# Nanobody mutations against ribonuclease VapC9

Target, ribonuclease VapC9: MAFNRIWGDKIHKTVILDSNAILMFFEFSIDWEKELSRLLGGYHLVVPTAVIQELRILATRNKGQKKAAAALKLIGKYDTISQEANTADEALMKIAEKTQGIVVTNDIELRDRLKNRGFPVIFLRGKKKLVLDE

Starting nanobody, numbered sequentially along the chain: QVQLQESGGGLVQAGGSLRLSCAASGTTISTANAGWYRQAPGKEREFVATIDVGGNTAYADSVKGRFTISRDNAKNTVYLQMNSLKPEDTAVYYCAVREISPGRVVTIDEYWGQGTQVTVSS

Here is the predicted structure of the unmutated complex.
């Protein structure tokens, strides 16, 4: 059953959202679901609990709290995944490794670390389009 | 209940080859993700290779082009073919199998073998 095999099959790619990508999607009004469908066809979004925690912290600050709070509500429909790690970036690396998932991030350092291990990355180019970097 | 048995380790000269096997019981590897990791003395365990349900692979930079991960679903076994071995590849190699359960909270049940020693001499 495709739903029971959503993690790592050739038809449905696991997509792992980083907090910076979510915030940029809101800042630039990106329809990321449409863009992900264009790039991948079938996919399953997961949000790491570390990313949710980062957004919750931002939602309690004086600046940027409205975007973070709106982001939290919108991503609440996605499945979550927990991973023990010292940092959110380490959690993303481990989740990508364990699920063979595609991380969506504009953090250049994280992109380089994932690519060096042979893991694909999706990032926002030109405030307009998502790009799959394999 | 889930058990992973590694085999195929040993002593080999630099430039040589070894094939590691990880025979699984209590789980079906055709619906799981699998990986190989290694740990040299005094170092943290490091990622070597993974293979997912769809057959997609990823490798650490240090082993790309030399190592190949594969699986035989009929034998419920994961392999690591190691070619052009270097002394730096000396480590205990561990097999990992991951059962991923979909849901509102995705869970990963991770199982590890006991490891097999690979020693590459100069």
């Amino acid at each position: 059953m495709a739903f029971n095999r959503i993690w790592g099959d050739k038809i449905h790619k696991t997509v792992i959202l980083d907090s910076n990508a979510i915030l940029m999607f809101f800042e630039f009004s990106i329809d990321w679901e449409k863009e992900l469908s264009r790039l991948l066809g079938g996919y399953h979004l997961v949000v790491p609990t570390a990313v949710i925690q980062e957004l919750r912290i931002l939602a309690t600050r004086n600046k940027g709290q409205k975007k973070a709070a709106a982001a939290l509500k919108l991503i609440g429909k996605y499945d979550t995944i927990s991973q023990e790690a010292n940092t959110a970036d380490e959690a993303l690396m481990k989740i990508a490794e364990k699920t063979q998932g595609i991380v969506v991030t504009n953090d250049i350092e994280l992109r380089d670390r994932l690519k060096n291990r042979g893991f694909p990355v999706i990032f926002l180019r030109g405030k307009k389009k998502l790009v799959l970097d394999e | 209940q889930v058990q992973l048995q590694e085999s195929g380790g040993g002593l080999v000269q630099a430039g040589g080859s070894l094939r590691l096997s990880c025979a699984a019981s209590g789980t079906t590897i055709s619906t799981a993700n699998a990986g190989w990791y290694r740990q040299a003395p005094g170092k943290e365990r490091e990622f070597v290779a993974t293979i997912d349900v769809g057959g997609n692979t990823a490798y650490a930079d240090s082993v790309k082009g030399r190592f190949t991960i594969s699986r035989d679903n009929a034998k419920n076994t994961v392999y690591l073919q190691m070619n052009s071995l270097k002394p730096e590849d000396t480590a205990v190699y561990y097999c990992a199998v991951r059962e991923i359960s979909p849901g509102r909270v995705v869970t990963i049940d991770e199982y590890w073998g006991q490891g097999t020693q690979v020693t590459v001499s100069s």

All structures and binding effects here are computed, not measured.

## 1. Glu99→Pro

What is the expected binding outcome of Glu99→Pro in the nanobody's CDR3?

Prediction: Probably much weaker binding. Glu99 has no stable target contact, yet the variant cannot be docked reliably. Lost contacts do not explain this; proline may distort the loop by restricting its backbone. The starting design remains the incumbent, the best so far.

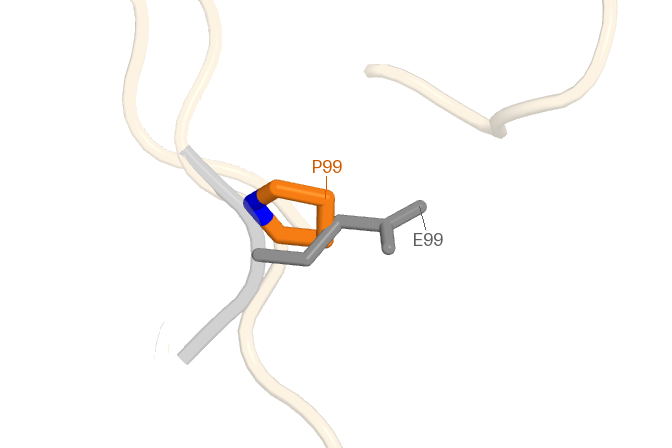
Glu99→Pro on the incumbent's pose, with the old side chain gray, the new one orange, and no target residue (blue in these close-ups) near enough to draw. In every panel, a dashed line is a polar contact in that particular model; a bond that most other predictions lack is treated as absent in the text.

## 2. Gly103→Asp

Does Gly103→Asp in CDR3 make a better binder?

Prediction: No, a far worse one. Gly103 only grazes target Asp79, and the variant has no dependable binding mode. Glycine permits backbone angles that other residues resist, and the loop may need them.

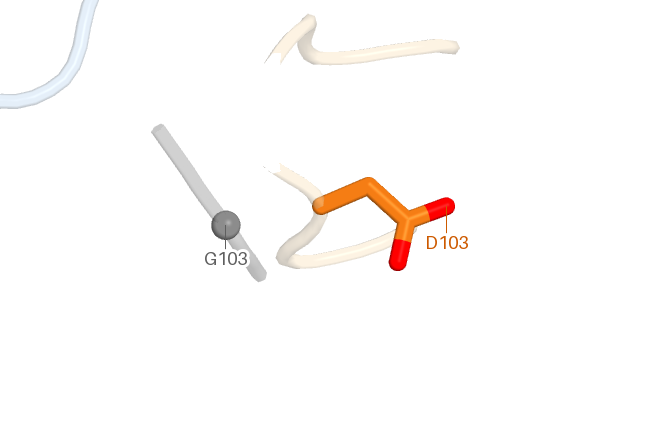
Gly103→Asp on the incumbent's pose, with no target residue near enough to draw.

## 3. Arg104→Tyr

Is the CDR3 variant Arg104→Tyr predicted to bind more strongly?

Prediction: No, it appears to bind far more weakly. Arg104 forms a salt bridge with target Asp79 and hydrogen-bonds to the backbone of target Gly76 and Lys77, while its own backbone pairs with target Thr80. Tyrosine lacks arginine's charge and spread of hydrogen-bond donors, which may be why its placement becomes uncertain.

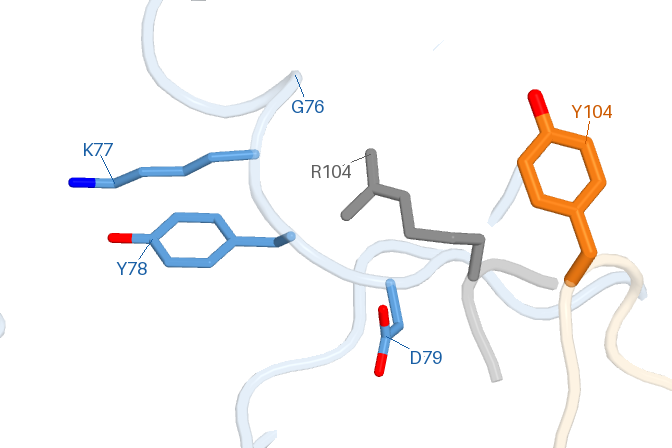
Arg104→Tyr on the incumbent's pose, beside target Gly76, Lys77, Tyr78 and Asp79.

## 4. Asp52→Glu

Before Asp52→Glu in CDR2 goes on an order sheet, is it expected to hurt binding?

Prediction: Yes, binding suffers badly. Asp52 rests against target Gly8 and Gln100, whereas the variant finds no convincing fit. The charge is unchanged, so the extra length may be too much for this spot.

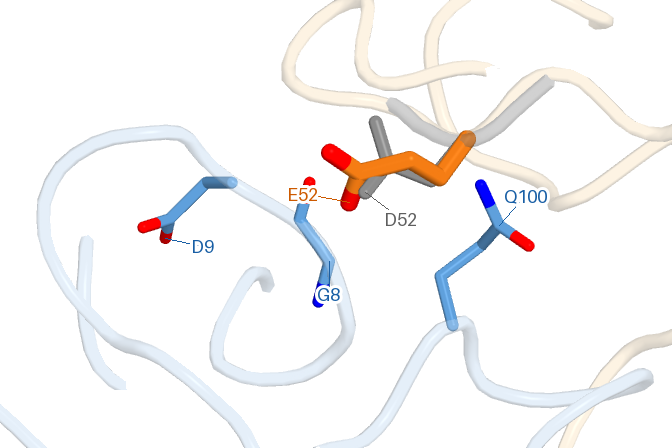
Asp52→Glu on the incumbent's pose, near target Gly8, Asp9 and Gln100.

## 5. Asn56→Leu

Is the CDR2 variant Asn56→Leu predicted to be the better binder?

Prediction: No, predicted far worse. The backbone of Asn56 hydrogen-bonds to target Gln100. Leucine could in principle keep that bond, yet the modelled complex becomes unreliable. A hydrophobic side chain may suit these polar surroundings poorly.

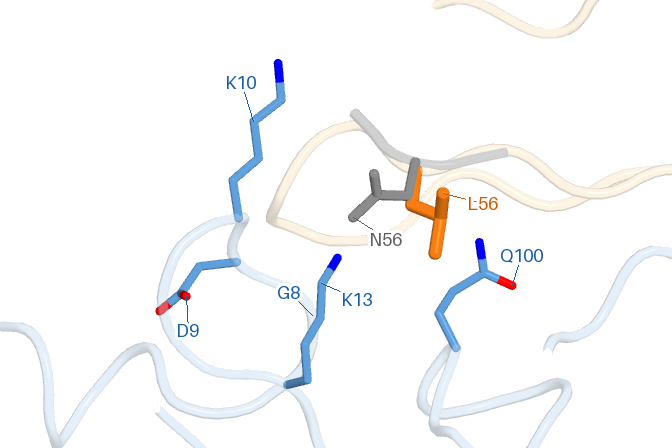
Asn56→Leu on the incumbent's pose, near target Asp9, Lys10, Lys13 and Gln100.

## 6. Arg104→Lys

What is the expected binding outcome of Arg104→Lys in CDR3?

Prediction: Probably greatly diminished binding. Lysine keeps the positive charge but yields no trustworthy pose. Together with the tyrosine result, this suggests a need for arginine's broad guanidinium group, which reaches target Asp79 and the backbone of Gly76 and Lys77 at once.

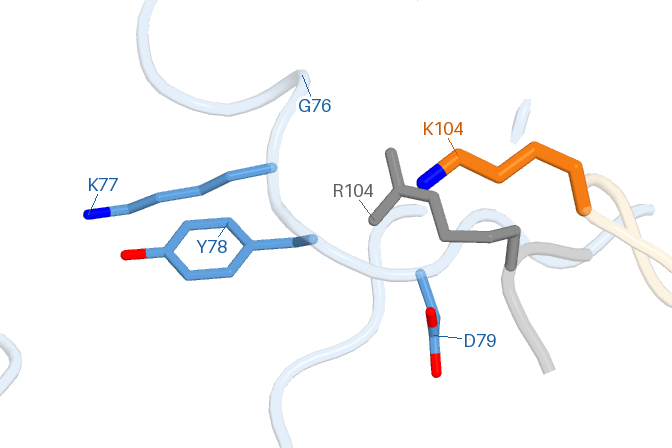
Arg104→Lys beside target Gly76, Lys77, Tyr78 and Asp79.

## 7. Gly103→Arg

Does Gly103→Arg in CDR3 make a better binder?

Prediction: No, a much worse one. Arginine might seem a partner for target Asp79, which Gly103 brushes, but no credible complex emerges. Both charges now fare badly here, pointing to glycine's flexibility or small size as what matters.

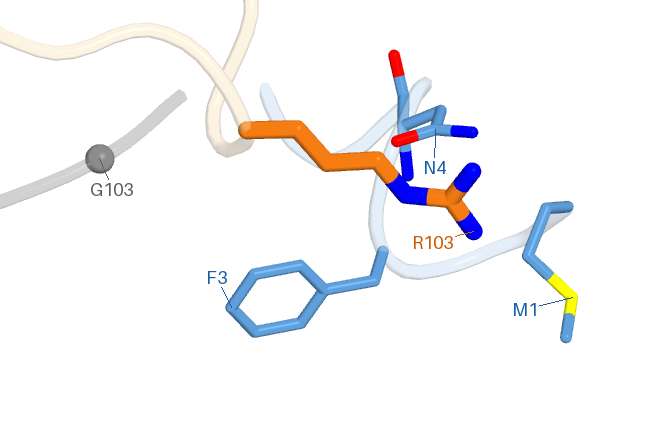
Gly103→Arg on the incumbent's pose, near target Met1, Phe3 and Asn4.

## 8. Val105→Pro

Is the CDR3 variant Val105→Pro predicted to bind more strongly?

Prediction: No, it appears much weaker. Val105 hardly meets target Thr80, but its neighbours Arg104 and Val106 both pair with that residue through backbone hydrogen bonds. Proline may bend this strand-like stretch out of line, which would explain why the variant has no well-defined pose.

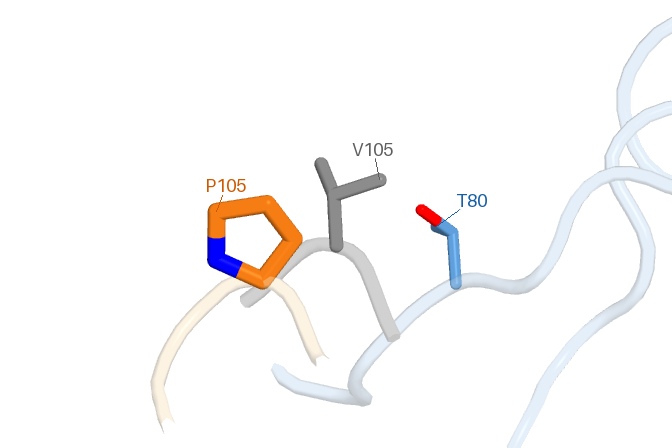
Val105→Pro on the incumbent's pose, beside target Thr80.

## 9. Asp52→His

Is Asp52→His in CDR2 expected to hurt binding?

Prediction: Yes, severely. Aspartate's fit against target Gly8 and Gln100 gives way to an uncertain docking arrangement. Histidine and glutamate differ in charge but are both larger than aspartate, so limited room is a plausible common cause.

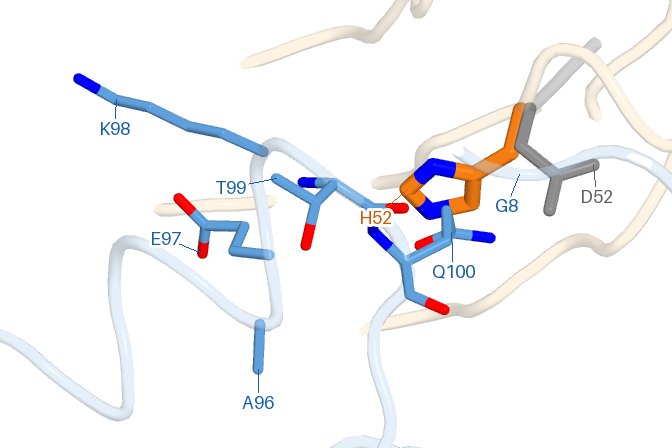
Asp52→His on the incumbent's pose, near target Gly8 and the stretch from Ala96 to Gln100.

## 10. Asn33→Glu

Is the CDR1 variant Asn33→Glu predicted to be the better binder?

Prediction: No, predicted far worse. Asn33 hydrogen-bonds to the backbone of target Lys98, and the variant cannot be placed with confidence. Asparagine's amide can donate to a backbone carbonyl, while the longer, charged glutamate cannot, which may account for the loss.

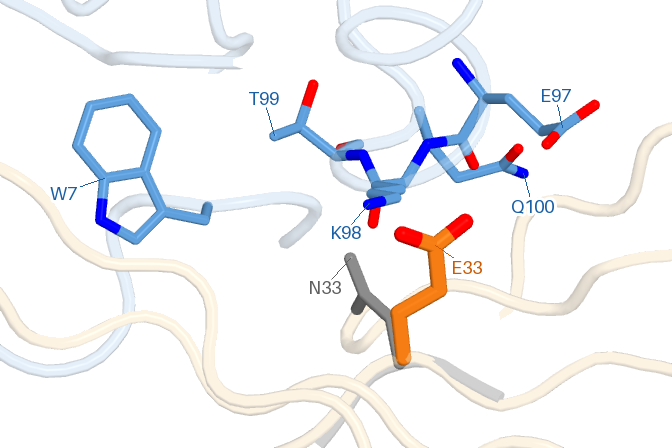
Asn33→Glu on the incumbent's pose, near target Trp7, Glu97, Lys98, Thr99 and Gln100.

## 11. Tyr59→Arg

What is the expected binding outcome of Tyr59→Arg in CDR2?

Prediction: Probably improved binding. Tyr59 only skims target Arg117 and Gly118, whereas Arg59 makes a backbone-to-backbone hydrogen bond with Arg117. Framework Asp61 gains a similar bond with target Asn116. Since these are main-chain bonds, the benefit may come from better seating of this segment rather than from the new charge. This variant becomes the incumbent.

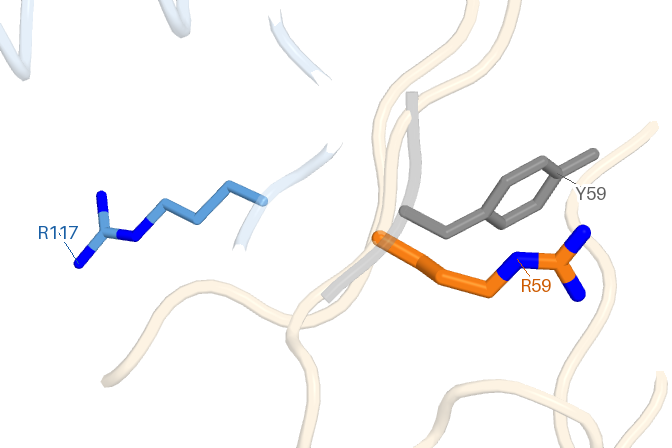
Tyr59→Arg beside target Arg117.

## 12. Arg98→Tyr

Does adding Arg98→Tyr in CDR3 make a better binder?

Prediction: Yes, it does. Both residues lie against target Lys98, but tyrosine removes a pairing of positive charges and offers a ring for the lysine's chain to rest on, a plausible advantage. Elsewhere, the nanobody's Thr50 gains a hydrogen bond to the backbone of target Glu97, while its Asp61 loses the backbone bond to target Asn116. The double mutant is the new incumbent.

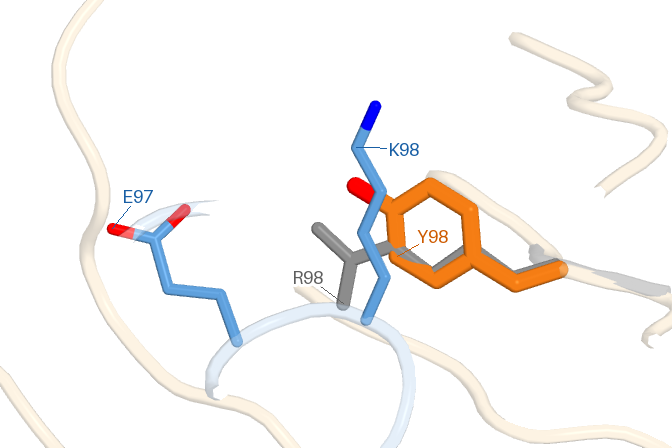
Arg98→Tyr beside target Glu97 and Lys98.

## 13. Pro102→Trp

Is the incumbent with Pro102→Trp in CDR3 predicted to bind more strongly?

Prediction: Yes, it appears to. Pro102 touches target Met1, at the very end of the chain. Trp102 instead nestles against target Ile6 and the strand residues Thr14 and His44, where its large ring probably buries more surface. The backbone bond between the nanobody's Asp61 and target Asn116 also returns. The mutation joins the incumbent.

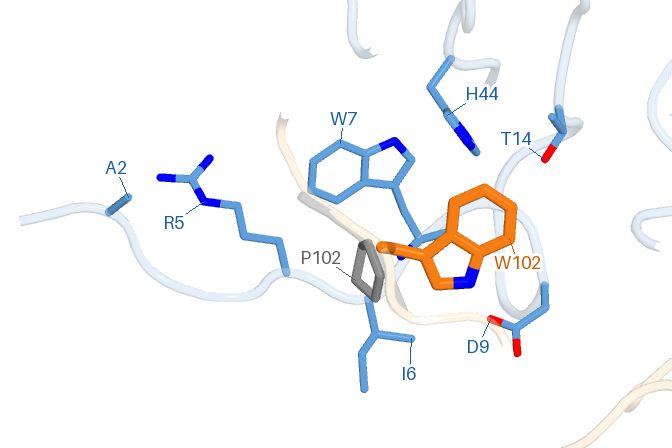
Pro102→Trp among target residues including Ile6, Trp7, Thr14 and His44.

## 14. Val105→His

Before Val105→His in CDR3 is ordered, is it expected to hurt binding?

Prediction: No, it is essentially neutral. Histidine turns valine's glancing contact with target Thr80 into a hydrogen bond, without evident benefit. Such a bond may merely replace one with water. The incumbent keeps valine.

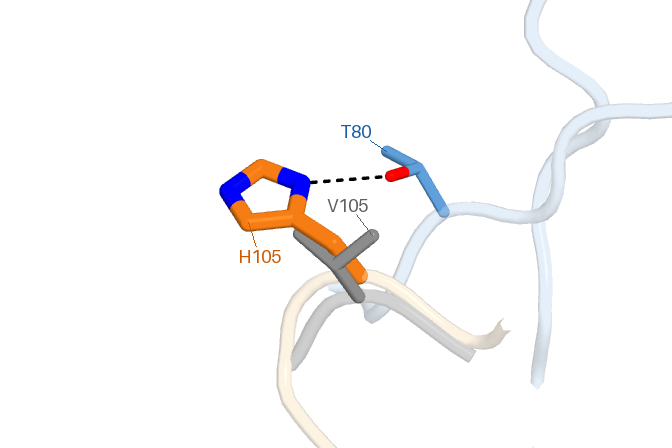
Val105→His beside target Thr80.

## 15. Val105→Glu

Is the CDR3 variant Val105→Glu predicted to be the better binder?

Prediction: No, predicted comparable, so the incumbent stands. Like valine, glutamate makes only slight contact with target Thr80. Tolerance of histidine and glutamate, set against the earlier proline result, suggests that backbone shape matters more here than the side chain.

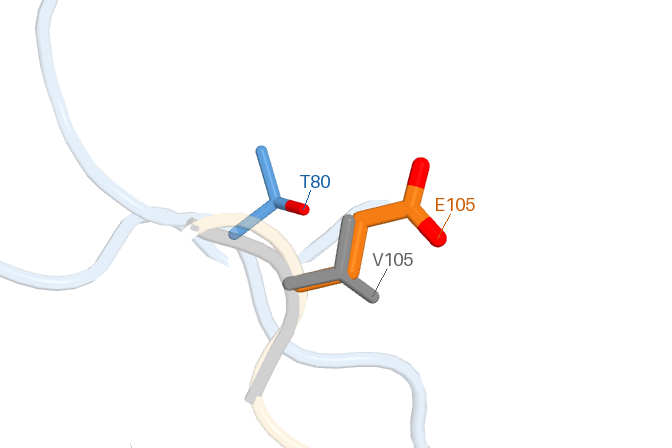
Val105→Glu beside target Thr80.

## 16. Asn56→Asp

What is the expected binding outcome of Asn56→Asp in CDR2?

Prediction: Probably unchanged binding. Aspartate keeps the backbone hydrogen bond to target Gln100 and adds a salt bridge with target Lys13, while the backbone of the nanobody's Thr50 gains a bond to Gln100. The cost of stripping water from the charges may cancel these gains. Unlike leucine, tried on the starting design, aspartate preserves asparagine's polarity. The incumbent keeps asparagine.

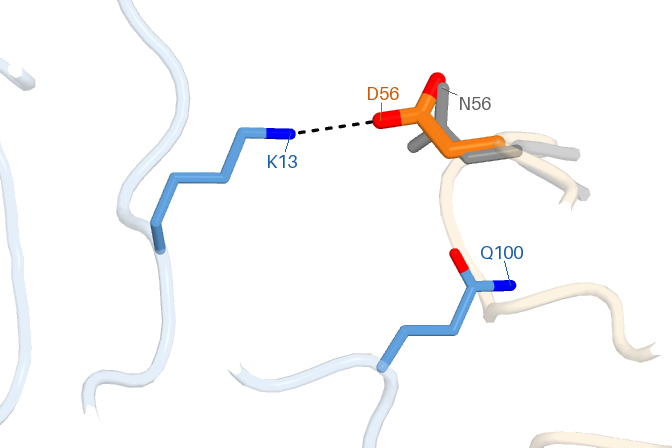
Asn56→Asp beside target Lys13 and Gln100.

## The resulting design

The best design carries Tyr59→Arg, Arg98→Tyr and Pro102→Trp. It has a confidently modelled interface and is predicted to bind far better than the starting nanobody.

Final sequence: QVQLQESGGGLVQAGGSLRLSCAASGTTISTANAGWYRQAPGKEREFVATIDVGGNTARADSVKGRFTISRDNAKNTVYLQMNSLKPEDTAVYYCAVYEISWGRVVTIDEYWGQGTQVTVSS

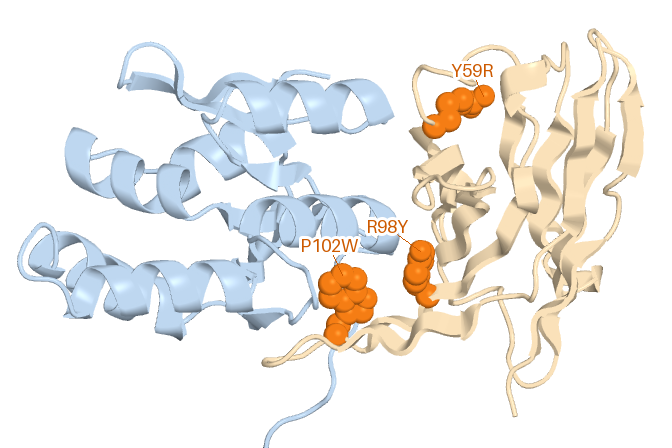
The final complex, with the target pale blue, the nanobody pale orange and the side chains that differ from the start as orange spheres.

## What VapC9 wants from a binder

In CDR3, the predictions favor arginine at 104, engaging target Asp79 and the backbone of Gly76 and Lys77, with the backbone at 104 and 106 paired to target Thr80. They also favor aromatic residues: tryptophan at 102 against target Ile6, Thr14 and His44, and tyrosine at 98 against target Lys98. That lysine also meets the nanobody's Asn33, Ile108 and Glu110.

Around CDR2, they favor short polar residues near target Gln100: aspartate at 52, and asparagine or aspartate at 56. Arginine is preferred to tyrosine at 59, although its backbone bond to target Arg117 is not among the final model's main contacts. Framework Tyr37 and Phe47 cover target Glu97, with Phe47 also reaching Phe119, but neither is tested by mutation.

The predictions argue against proline at 99 or 105, replacing Gly103 or Arg104, enlarging Asp52, leucine at 56 and glutamate at 33. Extra polar bonds at 56 and 105 bring no clear predicted gain.